Mutations in an antibody Fv modelled against RadC

The target was the DNA repair protein RadC from Negativicutes, possibly a single domain of it. The site combined a helical stretch with neighbouring loops and strands, where acidic side chains lay among nonpolar ones. All structures and binding effects described here were predicted by computation, and none was measured.

Target sequence: MKYVQRYDIRLVRDGRIAVDATPIIRTPQDTLPVLEPELSELAYERFIALALSTKNHVIAVLPVSSGSLNASIVHPRELFQRAILANCASLILAHNHPSGDPAPSPEDLALTRKLIDAGLLLDIPVLDHIVLGYGRYVSFKERGLL

Starting Fv: VH: QVQLKESGPGLVAPSQSLSITCTVSGFSLTDYSVNWVRQPPGKGLEWLGMILGDGDTHYNSALKSRLSISKDNSKSQVFLKMNSLHTDDTARYYCARNYGRPLKYWGQGTTLTVSS VL: DIQMTQSPASLSASVGETVTITCRASGNIDVYLAWYQQKQGKSPQLLVYYAKFLKDGVPSRFSGSGSGTQYSLKINSLQPEDFGSYYCQHSRTHPRTFGGGTKLEIK

Backbone model:
């Protein structure tokens, strides 16, 4: 008797985030109720994405990498497999700088460009990238860095 | 369920030292910061300081020389220590936990009276 | 250090009136400002955070606004349960300073 393997793919729900109201993203400030609990006060870098509906509601938080600051850990394949499975219309990228300085590094700029390009190909646009520091944040969109 | 409860000596003489304990439940002290806030009778809130999940501390600048915040992660306890007490340190002392940056979860507070 | 100047220090108003409480920061706090309500004999309770977001269960007659150095809390159509003390706090940097408070009393 011979067999052919049968596979399925799913997002695994690993938790939930308490929110006071469904976040609707119109400005970078609107991301703070979700991003600050996830990224604030970490001693290490964490990279996440917010999956948005066509009406800019946050429908999921997608963890992409944690621990090491290595930008090579954030790969378009890892981000977009999660985004596709979440059935989102668009993405907002976010990560923190444990140093407290939210200024994007050259590596952040290069990574963001790569992810934007991949999003355009997949018709899942990256709308912004938010970097959290100590009591400050930088929006790539606000800074004209997209 | 997130809970915080303060306990302390109630009455202390001037020039002595204070130790107040915040006992927490429903979260890990390695994951969240805890703040100390005090309120003198009939007056406003004064932020005293905080201890982060990694153990880093930040203090009110005016009180920094007299304050020490520490914790025991395994016992779920945060400690506020203050030296050289004055009668002006008479207040209700709260511990509170962030959710992100705002102080979403508060203890009931404990009263400290500094009196001869 | 950033100081928060809250005004007015006290305010008398009737049920059904609309009131506004303000906070001014001595330096830019972007939008890292929270508002707390404290009823007599109780712990403070979070109302508004990041300048404009309401905590779950806070009535929609409360609204926060502002950016940079100037912030406001507005309470439309005051209800009896709204009387008490109100405090702003920034969390942009350390120390995370509170405003001096506003006591809202029934007229």
């Amino acid at each position: 008797m011979k067999y052919v393997q049968r596979y399925d793919i799913r997002l695994v729900r690993d938790g939930r985030i308490a929110v006071d109201a469904t976040p609707i993203i119109r400005t970078p400030q609107d991301t703070l109720p979700v991003l600050e609990p996830e990224l604030s006060e970490l001693a290490y870098e964490r990279f996440i994405a917010l999956a948005l509906s066509t009406k800019n509601h946050v429908i999921a938080v997608l963890p992409v990498s944690s621990g090491s600051l290595n930008a090579s850990i954030v790969h378009p394949r890892e981000l977009f497999q999660r985004a596709i499975l979440a059935n989102c219309a668009s993405l907002i990228l976010a990560h923190n700088h444990p140093s407290g300085d939210p200024a994007p590094s050259p590596e952040d700029l290069a990574l963001t460009r790569k992810l934007i390009d991949a999003g355009l190909l997949l018709d899942i646009p990256v709308l912004d990238h938010i970097v959290l520091g100590y009591g400050r944040y930088v929006s790539f969109k606000e800074r004209g860095l997209l | 369920q997130v809970q915080l409860k303060e306990s302390g000596p109630g009455l202390v003489a001037p020039s002595q030292s204070l130790s107040i304990t915040c006992t927490v439940s429903g979260f890990s002290l390695t994951d969240y910061s805890v703040n100390w806030v005090r309120q003198p009778p009939g007056k406003g809130l004064e932020w005293l300081g905080m201890i982060l999940g990694d153990g880093d501390t930040h203090y009110n600048s005016a009180l920094k020389s007299r304050l020490s915040i520490s914790k025991d992660n395994s016992k779920s306890q945060v400690f506020l220590k203050m030296n050289s007490l004055h009668t002006d340190d008479t207040a209700r002392y709260y511990c509170a936990r962030n959710y992100g940056r705002p102080l979403k979860y508060w203890g009931q507070g404990t009263t400290l009276t500094v009196s001869s | 250090d950033i100081q928060m100047t809250q005004s007015p220090a006290s305010l008398s108003a009737s049920v059904g009136e609309t009131v506004t409480i303000t906070c001014r920061a001595s330096g830019n706090i972007d939008v890292y400002l929270a508002w707390y309500q404290q009823k007599q004999g109780k712990s403070p309770q979070l109302l508004v955070y990041y300048a404009k977001f309401l905590k779950d269960g806070v009535p929609s007659r409360f609204s926060g606004s502002g950016s940079g150095t100037q912030y406001s809390l507005k309470i439309n159509s005051l209800q009896p349960e709204d009387f008490g003390s109100y405090y702003c706090q920034h969390s942009r940097t350390h120390p995370r300073t509170f405003g001096g408070g506003t006591k809202l009393e029934i007229k």

Numbering runs sequentially along each chain and follows no antibody scheme. Fv residues are marked heavy-chain or light-chain; unmarked residues belong to RadC.

The first mutant, light-chain R92H, replaced an arginine that hydrogen-bonded to the Gly135 backbone and lay against Gly135 and Arg136. It ranked far better than the starting Fv and became the running best. Histidine kept these contacts, so the gain probably came from removing a positive charge beside Arg136.

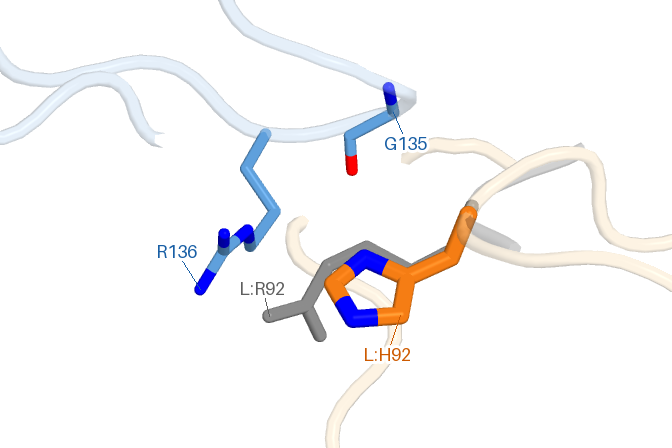
Light-chain R92H beside Gly135 and Arg136, with the old side chain gray, the new one orange and target residues blue. Only one of the repeated predictions is pictured each time, with dashes for its possible hydrogen bonds; the text goes by what most predictions agree on, which may be fewer bonds.

Light-chain V31N altered a valine that rested against Gln29. The mutant was predicted to bind far more weakly and was discarded. It could not be placed reliably on the target, so the idea that a polar amide suited this packing position poorly remained tentative.

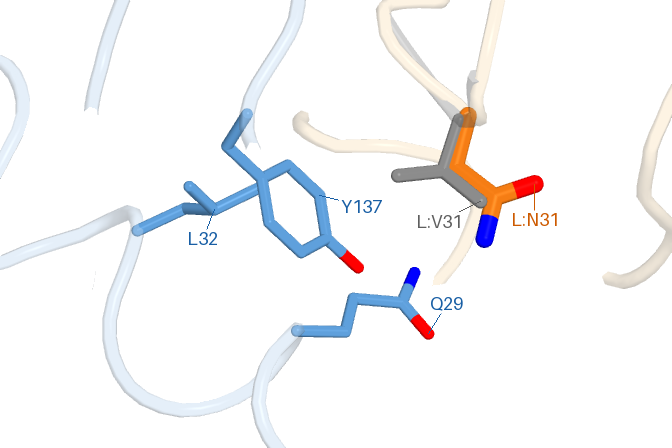
Light-chain V31N superimposed on the earlier design's pose, with Gln29, Leu32 and Tyr137.

Light-chain H94R changed a histidine that had no stable target contact in the running best. It ranked better and was carried forward. The arginine formed a salt bridge with Glu41 and both packed against and hydrogen-bonded to Tyr134, suggesting that a long cationic side chain suited this acidic edge.

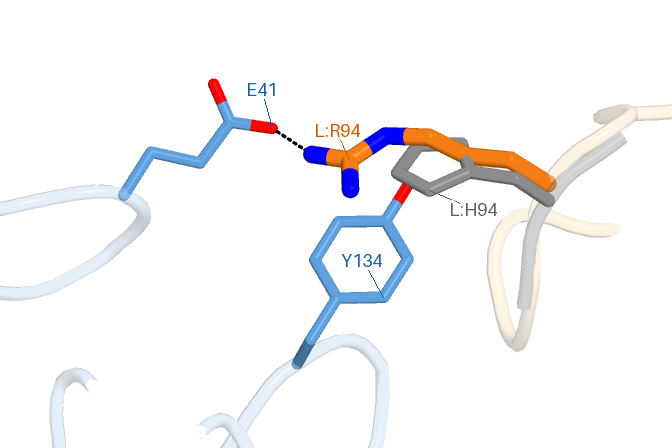
Light-chain H94R with Glu41 and Tyr134.

Heavy-chain S33Y + light-chain V31P + light-chain Y49F replaced, respectively, a hydrogen-bond partner of Glu41, the valine against Gln29, and a framework tyrosine that hydrogen-bonded to Asp20 and contacted Pro33. The combination was expected to reduce affinity greatly and was dropped. All three new residues packed against the target, but both hydrogen bonds disappeared, as did one from the light-chain Asp56 backbone to Asp20. These losses may have outweighed the added packing, although no mutation was tested alone.

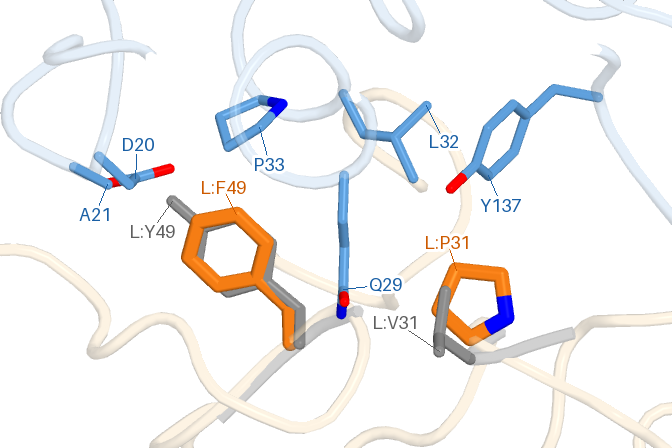
Light-chain V31P + Y49F with Asp20, Gln29, Leu32, Pro33 and Tyr137.

Light-chain I29V shortened an isoleucine that only grazed Gly135. Predicted binding was essentially unchanged, and the running best stood. Valine made no consistent contact, as might be expected at a peripheral position.

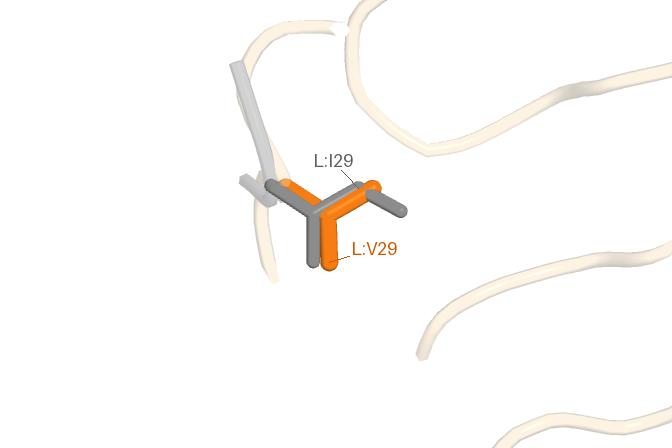
Light-chain I29V, with no target residue near enough to be drawn.

In light-chain T93E, the original threonine had only marginal contact with Tyr134. This mutant ranked about the same and was not kept. Glutamate merely brushed Tyr134 and Arg136, apparently gaining little from the nearby positive charge.

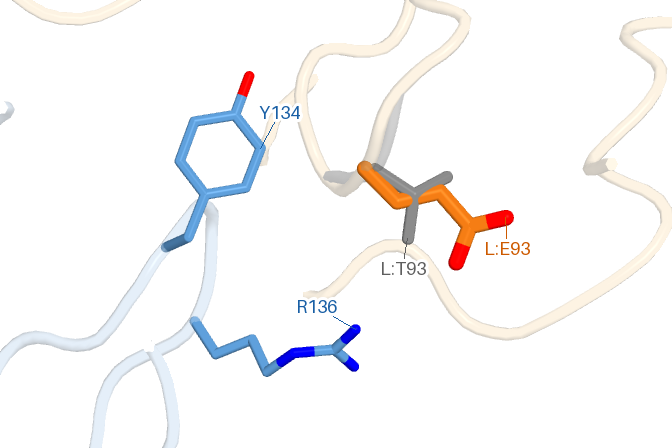
Light-chain T93E with Tyr134 and Arg136.

Light-chain F53T removed a ring that lay across Gln29, Asp30 and Pro33. Much weaker binding was predicted, so phenylalanine stayed. Threonine reached only Pro33 and was probably too small to cover this face of the helix.

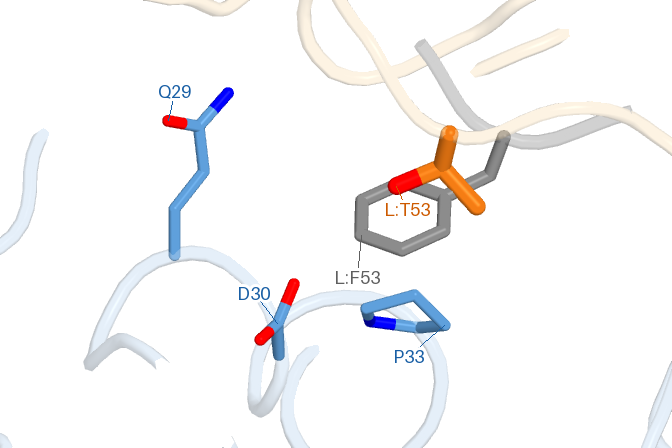
Light-chain F53T with Gln29, Asp30 and Pro33.

Heavy-chain G100L added a side chain where glycine lightly touched Glu36, Pro37 and Ser40. The mutant ranked far worse and was set aside. No dependable binding geometry emerged; leucine may have crowded the target or disturbed a loop conformation that needed glycine.

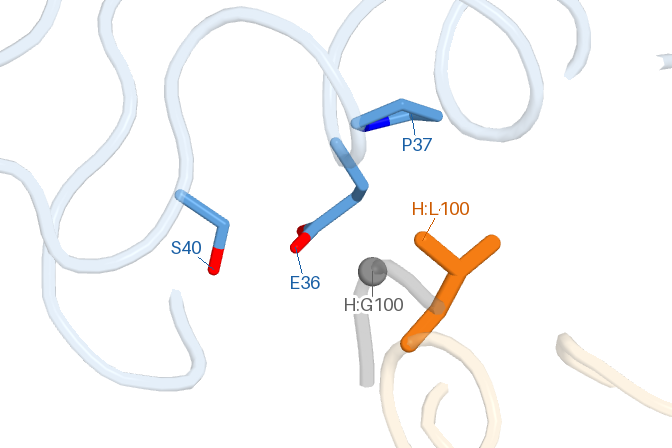
Heavy-chain G100L with Glu36, Pro37 and Ser40.

Heavy-chain K104R + light-chain D30G changed a lysine at the fringe of Asp20 and an aspartate that skimmed Gly135, Arg136 and Tyr137. The pair was expected to enhance affinity and became the running best. Arginine formed a salt bridge with Asp20, glycine made no stable contact, and heavy-chain Asn98 gained a hydrogen bond to Glu41. The new polar contacts plausibly helped, but the effects of the two mutations could not be separated.

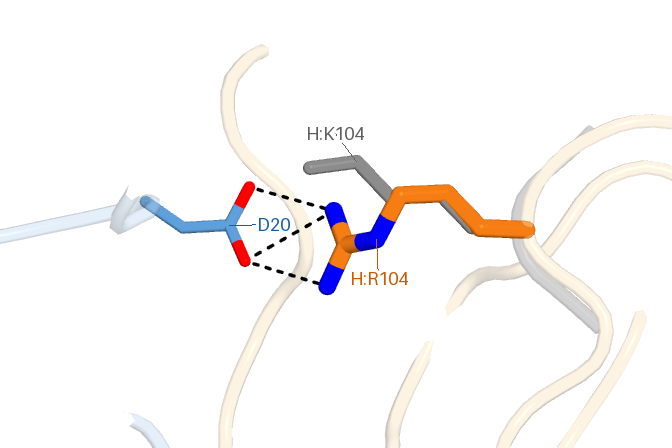
Heavy-chain K104R with Asp20.

Heavy-chain Y99S + R101P replaced two CDR-H3 residues. The tyrosine had contacted Ala18 and Pro37 and hydrogen-bonded to the Ala18 backbone; the arginine had paired with Glu36, hydrogen-bonded to the Gly133 backbone and touched Tyr134 and Gly135. The ranking hardly moved, and neither mutation was retained. Serine just reached Pro37 and proline lay against Glu36. The lost polar bonds may have been worth little, since exposed groups can bond to water instead.

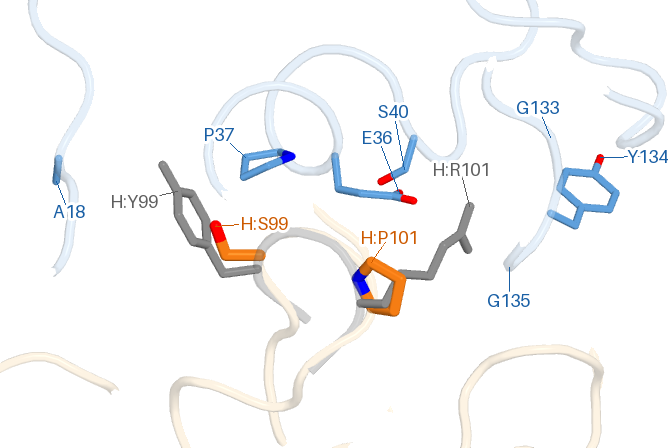
Heavy-chain Y99S + R101P with Ala18, Glu36, Pro37, Gly133, Tyr134 and Gly135.

Heavy-chain Y99I + heavy-chain R101L + light-chain T93E replaced the same tyrosine and arginine, along with the threonine bordering Tyr134. This mutant was predicted to bind more tightly, and all three mutations were carried forward. Isoleucine packed against Pro37 and leucine against Tyr134, while glutamate remained marginal. Light-chain His92 gained hydrogen bonds to Arg136, and light-chain Arg94 lost its hydrogen bond to Tyr134 but recovered a Glu41 salt bridge that had lapsed. Nonpolar packing and these adjustments may both have contributed; the glutamate alone had earlier made no evident difference.

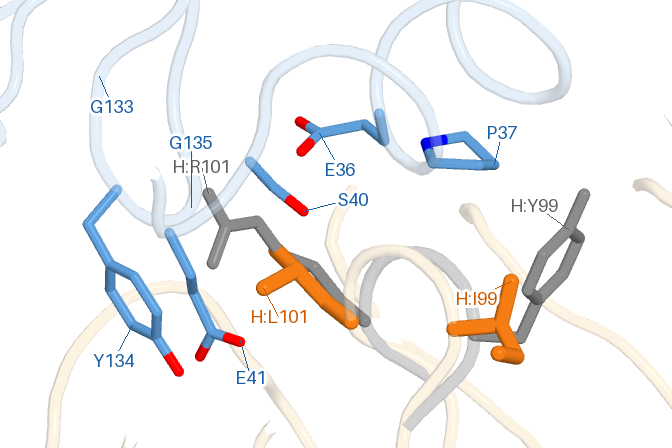
Heavy-chain Y99I + R101L with Glu36, Pro37, Glu41 and Tyr134.

Light-chain Y50L + F53I + R96V altered a tyrosine lying against Leu32, Pro33 and Glu36 with a backbone hydrogen bond to Gln29, the phenylalanine over Gln29, Asp30 and Pro33, and an arginine that by then only grazed Tyr134. It ranked worse, leaving the running best in place. Leucine retained Leu32 and Pro33, isoleucine retained only Pro33, and valine stayed marginal. Light-chain Lys52 also lost its salt bridge to Asp30. Reduced coverage of the helix was a likely cause, as with light-chain F53T, though no single mutation could be blamed.

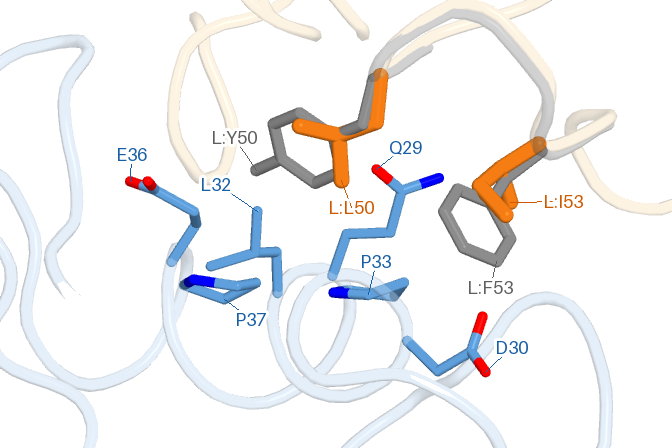
Light-chain Y50L + F53I with Gln29, Asp30, Leu32, Pro33 and Glu36.

Light-chain E93I exchanged the glutamate at the edge of Tyr134 and Arg136. Expected affinity was similar, and glutamate was kept. Isoleucine was equally peripheral, and light-chain His92 lost its hydrogen bonds to Arg136, which suggested that those bonds added little.

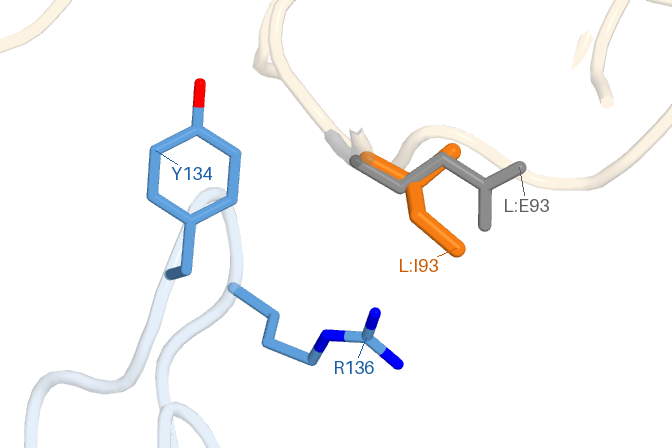
Light-chain E93I with Tyr134 and Arg136.

Light-chain V31F + Y32G replaced the valine against Gln29 and a tyrosine that hydrogen-bonded to Glu36 and contacted Gly135, Arg136 and Tyr137. The pair was predicted to bind more weakly and was not adopted. Glycine made no steady contact, while phenylalanine took over the tyrosine's packing partners and reached Leu32. Moving the ring along by one position apparently failed to compensate for the lost Gln29 packing and Glu36 bond, and glycine may have loosened the loop.

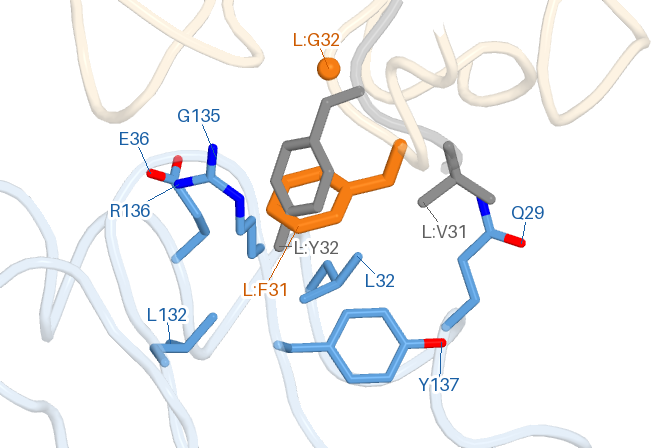
Light-chain V31F + Y32G with Gln29, Leu32, Glu36, Gly135, Arg136 and Tyr137.

Heavy-chain D54N + light-chain Y32F changed an aspartate that scarcely reached Ala43 and the same tyrosine bonded to Glu36. The mutant ranked level with the running best, which was retained. Asparagine stayed peripheral, and phenylalanine packed against Leu32, Gly135, Arg136 and Tyr137. The hydroxyl seemed dispensable, perhaps because light-chain Tyr50 now hydrogen-bonded to Glu36.

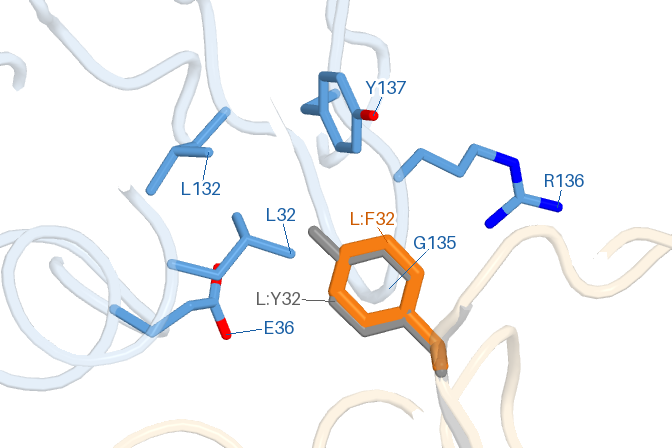
Light-chain Y32F with Leu32, Glu36, Gly135, Arg136 and Tyr137.

Light-chain Y50I replaced the tyrosine over Leu32, Pro33 and Glu36. No clear change in binding was predicted, and tyrosine stayed. Isoleucine preserved the backbone hydrogen bond to Gln29 and the packing against Leu32 and Pro33, while heavy-chain Leu101 reached Glu36. An aromatic ring therefore appeared unnecessary here.

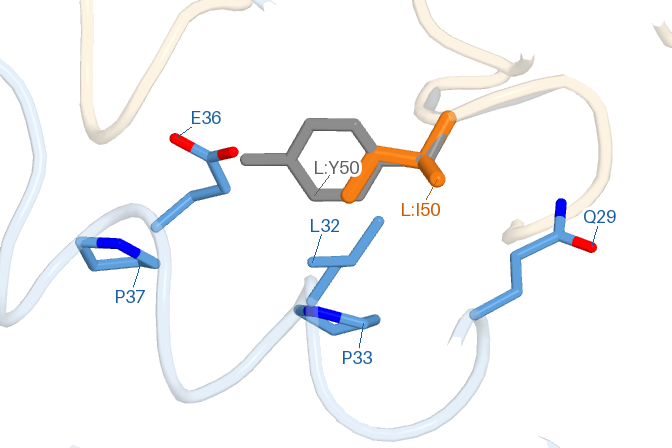
Light-chain Y50I with Gln29, Leu32, Pro33 and Glu36.

The overall best design carried heavy-chain Y99I + R101L + K104R and light-chain D30G + R92H + T93E + H94R. It ranked far better than the starting Fv, and its interface was predicted with confidence.

Final Fv: VH: QVQLKESGPGLVAPSQSLSITCTVSGFSLTDYSVNWVRQPPGKGLEWLGMILGDGDTHYNSALKSRLSISKDNSKSQVFLKMNSLHTDDTARYYCARNIGLPLRYWGQGTTLTVSS VL: DIQMTQSPASLSASVGETVTITCRASGNIGVYLAWYQQKQGKSPQLLVYYAKFLKDGVPSRFSGSGSGTQYSLKINSLQPEDFGSYYCQHSHERPRTFGGGTKLEIK

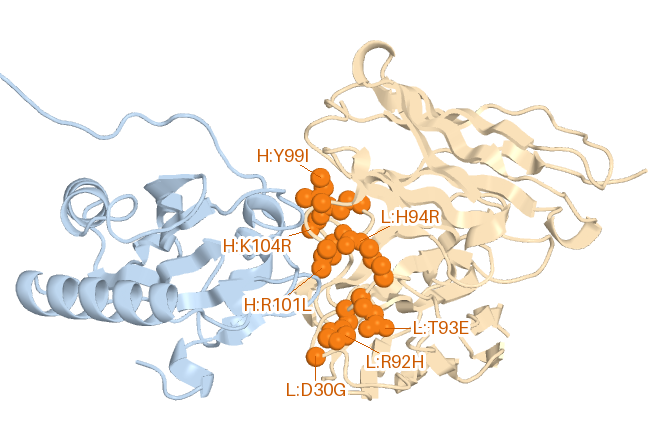
The final complex, with RadC pale blue, the Fv pale orange and side chains that differ from the start as orange spheres.

Taken together, the predictions favored broad packing over the target helix and the Tyr134 to Tyr137 segment. This meant aromatic rings at light-chain positions 32 and 53, valine at light-chain 31, and tyrosine or isoleucine at light-chain 50. Aliphatic residues at heavy-chain 99 and 101, facing Pro37 and Tyr134, were favored as part of a combination. The surrounding acids had polar or cationic partners in the best design: light-chain Arg94 and heavy-chain Ser33 and Asn98 for Glu41, light-chain Tyr49 and heavy-chain Arg104 for Asp20, and light-chain Lys52 for Asp30. Beside Arg136, however, the predictions strongly preferred histidine to arginine at light-chain 92. They also disfavored bulk at heavy-chain Gly100, asparagine at light-chain 31, a small side chain at light-chain 53, and a combination that gave up hydrogen bonds to both Asp20 and Glu41.